# Shaping a nanobody against a dinitrogenase iron-molybdenum cofactor protein

The target, from unclassified Candidatus Izimaplasma: MAIIMNVKEVKVIAICANDTDTESNVASRFARCEYYTVYNHETLEFTFYKNIAKDEMSGAGGKAAKQISDLNVDVVLVPEVGPKAYDALEAFEIDIYRYTKSYSVRDAVYEFYENNLERVTSFTKKGKH

The starting nanobody: EVQLVESGGGLVQAGGSLRLSCAASGRTSGTFVAGWFRQAPGKERTFVARIFWSSSNTYYADSVKGRFTISRDNAKNTVYLQMNSLKPEDTAIYYCAANRGTSSISGRAYWGQGTQVTVSS

The site spans the target's helical residues Arg106, Tyr110, Tyr113 and Glu114, a strand carrying Leu44 to Phe46, and loops around Thr22 and His41. Numbering runs sequentially along each chain, without an antibody scheme.

Every structure and binding outcome here is predicted, and none is measured. All replacements are in the nanobody, and each variant is compared with the baseline, the best design so far.

## Serine 55 to tyrosine

Does tyrosine at this CDR2 position improve or worsen binding?

Result: It worsens predicted binding. Ser55 hydrogen-bonds to target Glu114, whereas tyrosine bonds to target Asp107. Both rest against target Tyr110, but the nanobody's Phe32 loses that ring and its Asn57 loses a bond to the target backbone, suggesting that the added bulk displaces neighbors.

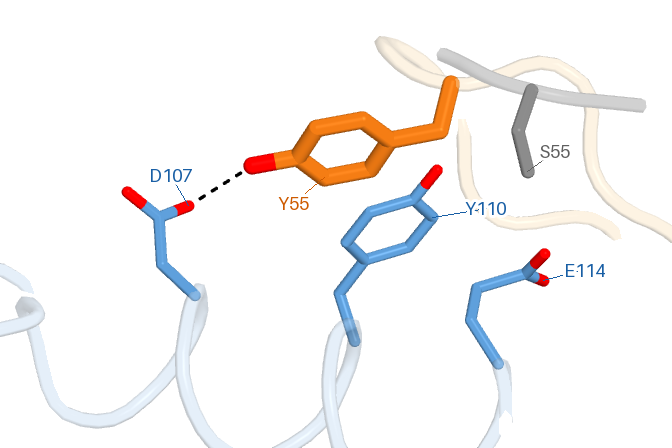
Serine 55 to tyrosine, with the old side chain gray, the new one orange, and target Asp107, Tyr110 and Glu114 blue. Each close-up shows one of several predicted models, with close polar atoms joined by dashes; the text follows the consensus of the predictions, so the two can differ.

## Phenylalanine 52 to tyrosine and glycine 101 to lysine

Is this pair likely to strengthen binding?

Result: No, predicted binding weakens greatly, with no reliable placement of the nanobody. In the baseline, CDR2's Phe52 lies against target Tyr110 and Tyr113, while CDR3's Gly101 grazes target Thr22, Glu23 and Arg106. This variant cannot separate the two effects.

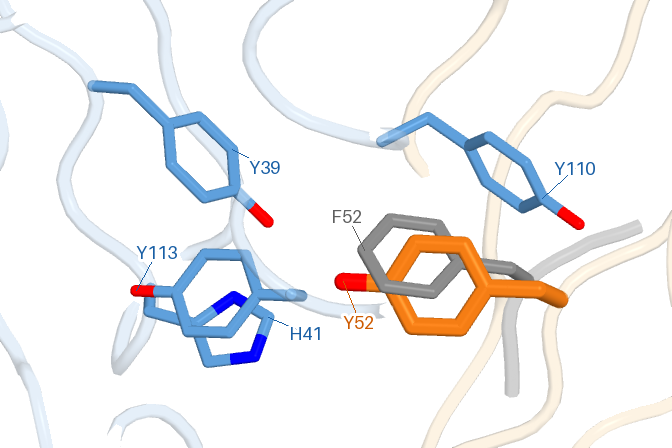
Phenylalanine 52 to tyrosine, with target Tyr39, His41, Tyr110 and Tyr113.

## Phenylalanine 32 to asparagine

What impact does this CDR1 replacement have on binding strength?

Result: Computed strength decreases sharply, and no convincing complex forms. Phe32 nestles among target Phe46, Arg106, Val109 and Tyr110. A small polar amide probably cannot fill this largely hydrophobic patch.

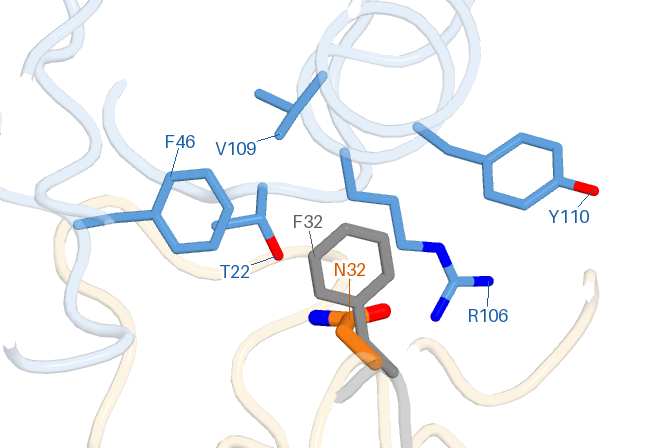
Phenylalanine 32 to asparagine, overlaid on the earlier pose, with target Phe46, Arg106, Val109 and Tyr110.

## Arginine 50 to threonine and glycine 101 to leucine

What do these replacements do to the interaction?

Result: Nothing notable; the modelled interaction holds, and the baseline stays. In CDR2, Thr50 keeps arginine's contact with target His41 and adds a hydrogen bond. Leu101 leans on target Arg106 and bonds to it through the backbone. Losses elsewhere, including Phe32's contact with target Val109, may offset these gains.

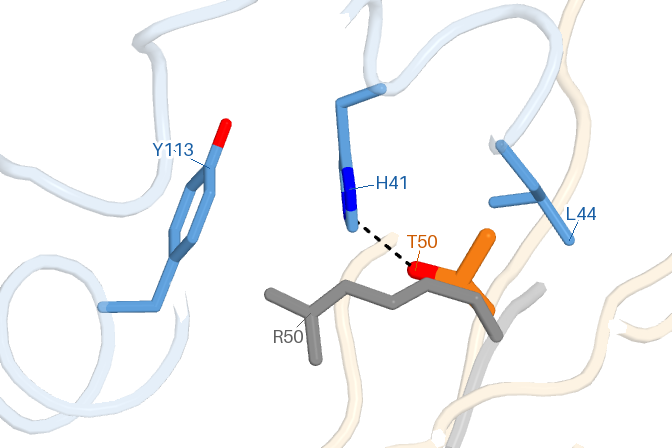
Arginine 50 to threonine, with target His41, Leu44 and Tyr113.

## Serine 55 to glycine and asparagine 99 to aspartate

Is binding gained, preserved or lost with this pair?

Result: Predicted binding declines. Glycine lacks the hydroxyl that bonds to target Glu114 and only brushes target Tyr110. In CDR3, Asn99 bonds to the backbone of target Leu44; aspartate, lacking the amide donor, meets target Phe46 instead. Either lost bond could matter.

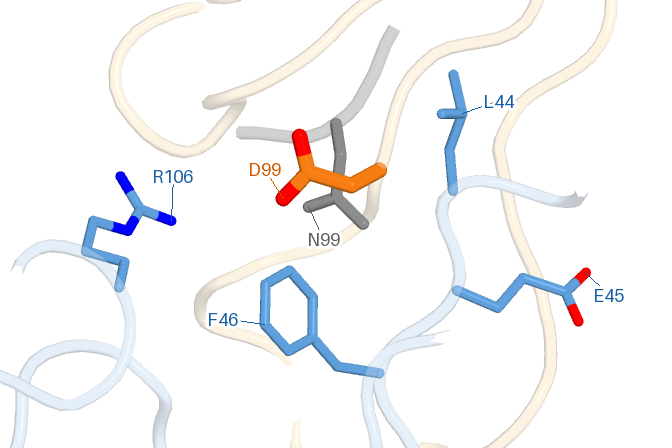
Asparagine 99 to aspartate, with target Leu44, Glu45, Phe46 and Arg106.

## Threonine 102 to leucine

If the baseline acquires this CDR3 leucine, which way does binding move?

Result: Probably nowhere; the prediction stays flat, and threonine remains. Both side chains touch target Glu23, so extra hydrophobic surface seems to offer little beside that charged residue.

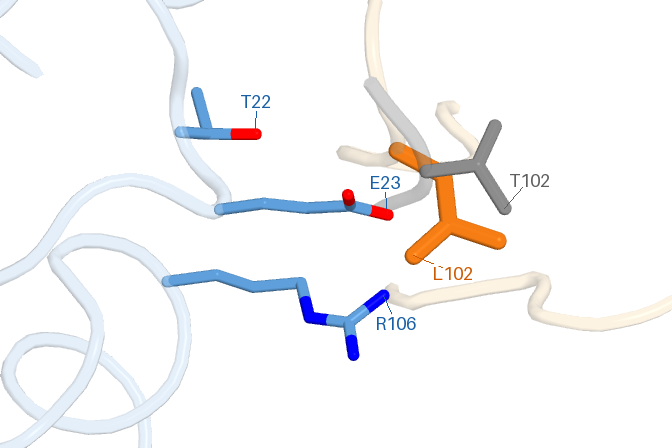
Threonine 102 to leucine, with target Thr22, Glu23 and Arg106.

## Arginine 50 to tyrosine and glycine 101 to phenylalanine

Can you tell whether these rings improve or worsen binding?

Result: They worsen predicted binding severely. Rings replace both the flexible arginine beside target His41 and the tiny glycine near target Arg106. Crowding is plausible, but the modelled complex is too uncertain to show it.

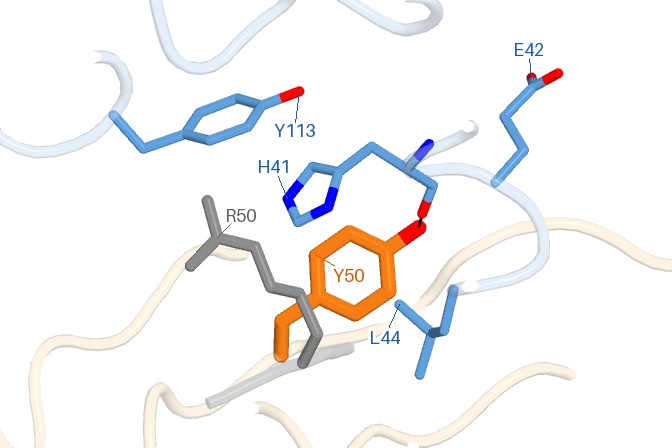
Arginine 50 to tyrosine, with target His41, Glu42, Leu44 and Tyr113.

## Phenylalanine 52 to tyrosine

Is this replacement alone likely to strengthen binding?

Result: No, it is expected to weaken binding greatly. One added hydroxyl leaves the nanobody without a dependable fit, even without Lys101. The space beside target Tyr110 and Tyr113 may lack room or a partner for a polar group.

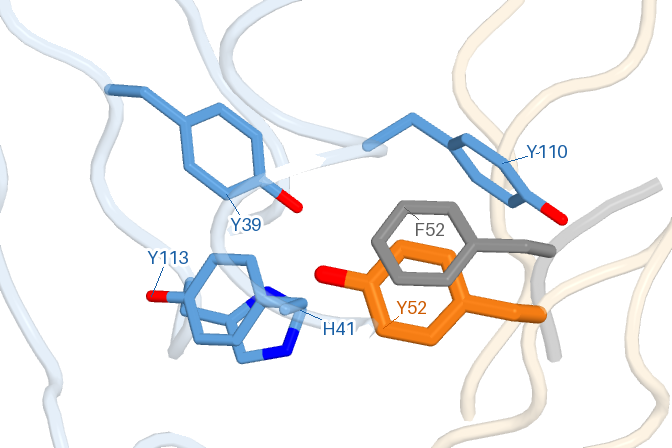
Phenylalanine 52 to tyrosine, with target Tyr39, His41, Tyr110 and Tyr113.

## Asparagine 99 to aspartate and arginine 108 to tyrosine

How does this CDR3 pair affect binding strength?

Result: Computed strength falls steeply, and the docking becomes uncertain. In the baseline, Asn99 bonds to target Leu44 and Arg108 skims target Glu45. Both replacements make the loop more negative, which may suit this acidic stretch poorly.

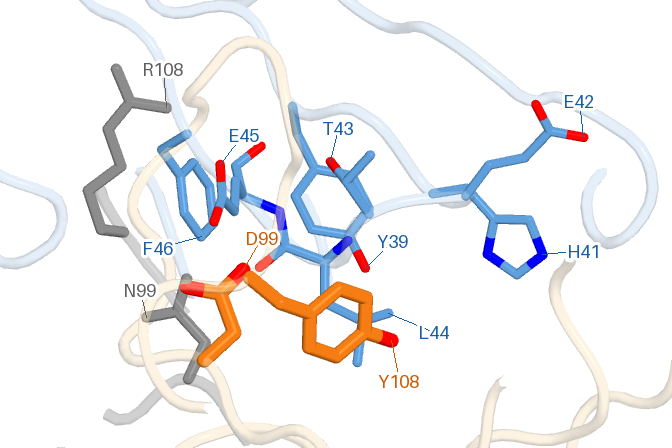
Asparagine 99 to aspartate and arginine 108 to tyrosine, overlaid on the earlier pose, with target Leu44, Glu45 and Phe46.

## Glycine 101 to asparagine and glycine 107 to tyrosine

What does replacing both CDR3 glycines do to the interaction?

Result: It loosens the modelled interaction drastically, leaving no trustworthy arrangement. Gly107 hydrogen-bonds backbone to backbone with target Phe46, a close approach that tyrosine might obstruct. Asn101 could also contribute.

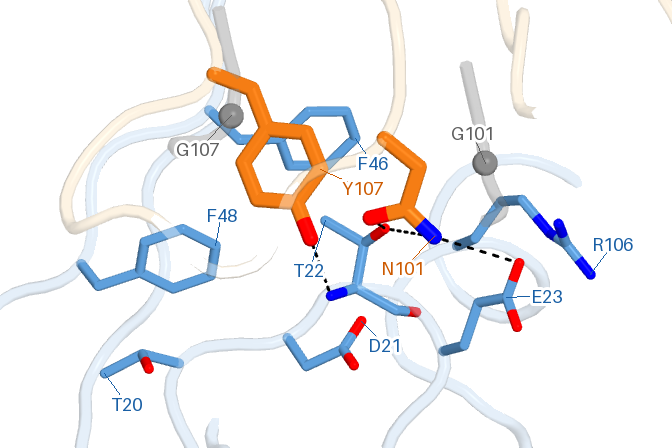
Glycine 101 to asparagine and glycine 107 to tyrosine, with target Thr22, Phe46, Phe48 and Arg106.

## Asparagine 57 to arginine

Is binding gained, preserved or lost with this CDR2 arginine?

Result: Predicted binding declines heavily, with no clear bound position. Asn57 hydrogen-bonds to target Glu114 and the backbone of target Tyr113. Arginine complements the glutamate's charge but is probably too long to reproduce that geometry.

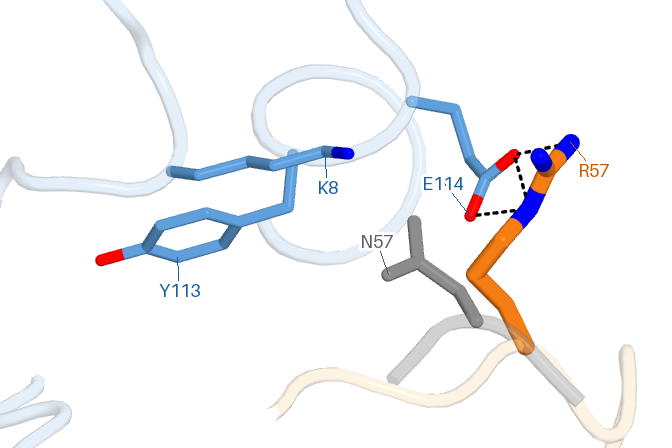
Asparagine 57 to arginine, with target Lys8, Tyr113 and Glu114.

## Arginine 50 to tyrosine

If the baseline acquires only this tyrosine, where does binding go?

Result: Far downward in the prediction, so Phe101 is not needed to unsettle the complex. Arginine and threonine both fit against target His41, suggesting that the difficulty is the rigid ring more than the missing charge.

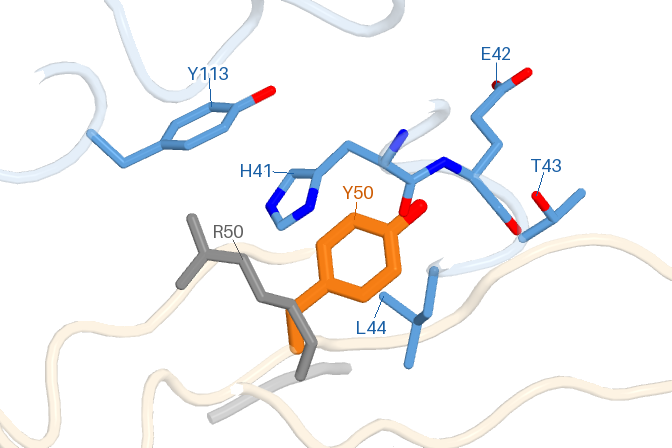
Arginine 50 to tyrosine, with target His41, Glu42, Thr43, Leu44 and Tyr113.

## Glycine 101 to aspartate

Does aspartate here improve or worsen binding?

Result: It improves predicted binding, and this variant becomes the baseline. Like glycine, Asp101 only grazes target Glu23 and Arg106, but its neighbors engage. The backbones of nanobody Thr102 and Ser104 now hydrogen-bond to target Thr22, and Ser103 settles against target Glu23. Aspartate may favor a loop shape that presents these groups well.

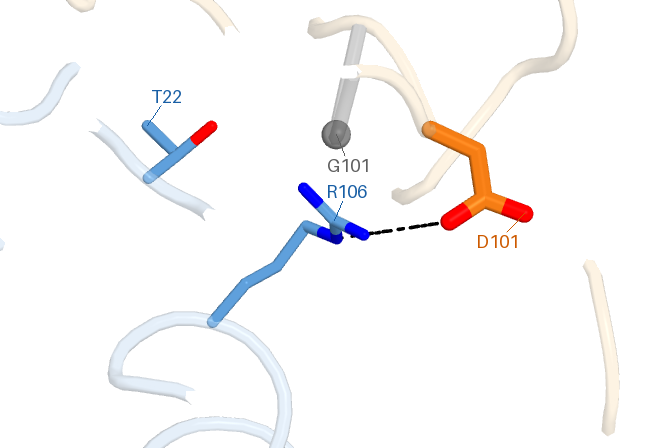
Glycine 101 to aspartate, with target Thr22 and Arg106.

## Threonine 31 to isoleucine

Is this CDR1 replacement likely to strengthen binding?

Result: No, computed binding weakens. Neither residue makes lasting contact with the target, so the effect appears indirect. Neighboring Phe32 loses target Tyr110, Ser104 loses its bond to target Thr22, and Asp101 sits near the like charge of target Glu23.

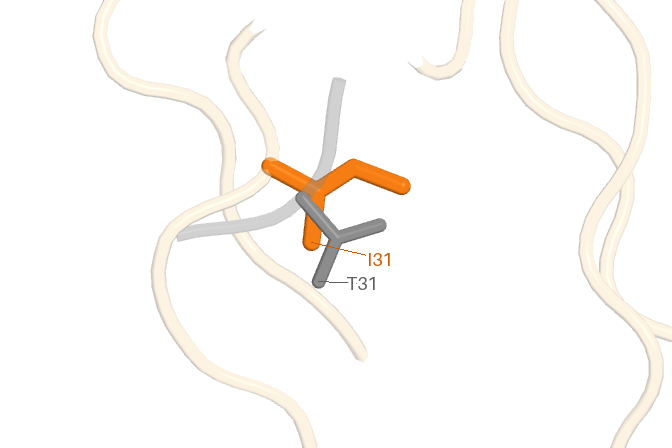
Threonine 31 to isoleucine, with no target residue close enough to draw.

## Serine 54 to lysine and isoleucine 105 to valine

What impact does this pair have on binding strength?

Result: Predicted strength increases, and both replacements join Asp101 in the baseline. In CDR2, Ser54 scarcely reaches target Tyr110, whereas lysine lies against it, as suits a long cationic chain beside an aromatic ring. In CDR3, valine keeps isoleucine's glancing contact with target Thr20, Asp21 and Phe48. Lysine makes the more visible change, but neither is tested alone.

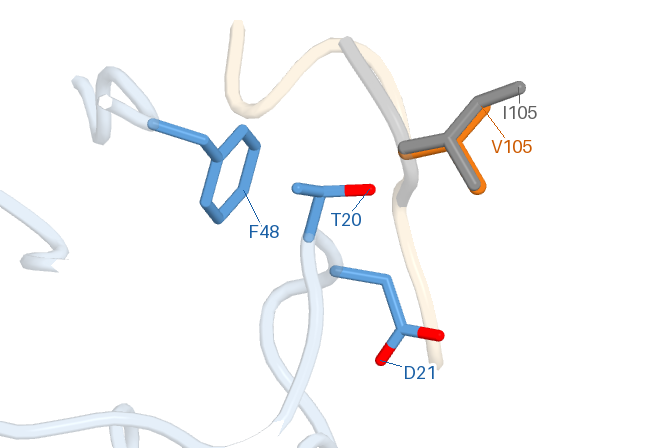
Isoleucine 105 to valine, with target Thr20, Asp21 and Phe48.

## Serine 106 to lysine

What does this CDR3 lysine do to the interaction?

Result: It loosens the modelled interaction. Ser106 lightly touches target Phe46 and Phe48, while lysine presses against target Asp21 and Phe48. However, Ser104 loses its backbone bond to target Thr22, which may outweigh the added contact.

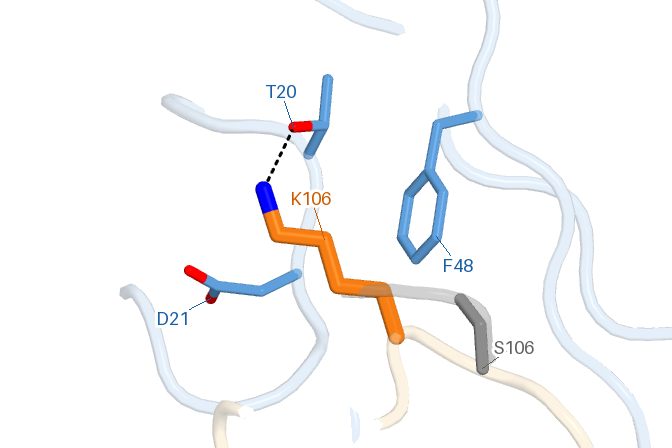
Serine 106 to lysine, with target Thr20, Asp21 and Phe48.

## Glycine 35 to arginine and arginine 50 to glycine

Is binding gained, preserved or lost with this exchange?

Result: Predicted binding declines sharply, and no credible complex emerges. Glycine removes the Arg50 side chain, which in this baseline touches and hydrogen-bonds to target His41. Arginine adds bulk where CDR1's Gly35 just reaches target Leu44. Either could be responsible.

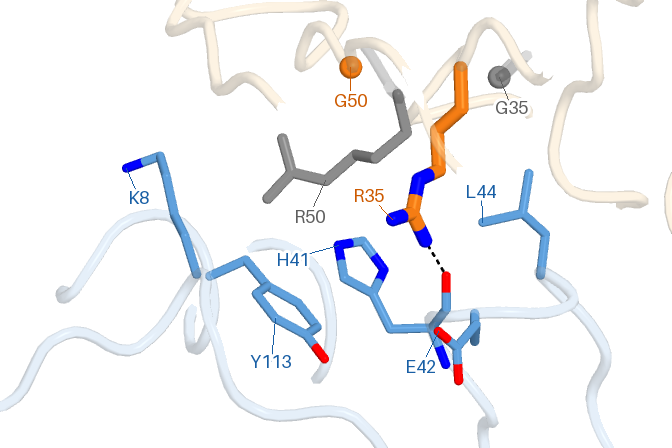
Glycine 35 to arginine and arginine 50 to glycine, with target His41, Glu42, Leu44 and Tyr113.

## What does this target want from a binder?

The best design combines glycine 101 to aspartate, serine 54 to lysine and isoleucine 105 to valine. It has a confidently modelled interface and is predicted to bind far better than the start.

Its sequence: EVQLVESGGGLVQAGGSLRLSCAASGRTSGTFVAGWFRQAPGKERTFVARIFWKSSNTYYADSVKGRFTISRDNAKNTVYLQMNSLKPEDTAIYYCAANRDTSSVSGRAYWGQGTQVTVSS

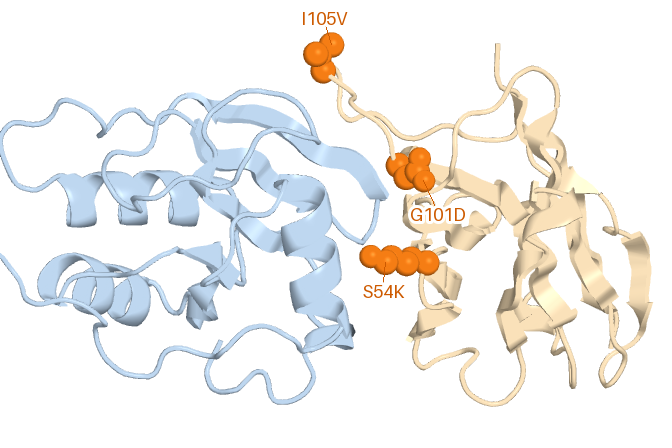
The final complex, with the target pale blue, the nanobody pale orange and the changed side chains as orange spheres.

The predictions favor phenylalanines at nanobody positions 32 and 52, against the aromatic surface around target Tyr110. Short polar side chains complete the fit: Ser55 and Asn57 at target Glu114, and Asn99 at the backbone of target Leu44. Position 50 accepts arginine, or threonine when paired with Leu101.

They also favor a CDR3 whose backbone reaches the target, with Gly107 bonded to target Phe46 and Ser104 to target Thr22. The gains come from positions that initially make little contact: aspartate at 101, then lysine at 54 together with valine at 105.

The predictions argue against tyrosine at 50, 52 or 55, asparagine at 32 and arginine at 57. They also disfavor isoleucine at 31 and lysine at 106, both of which cost the Ser104 backbone bond to target Thr22.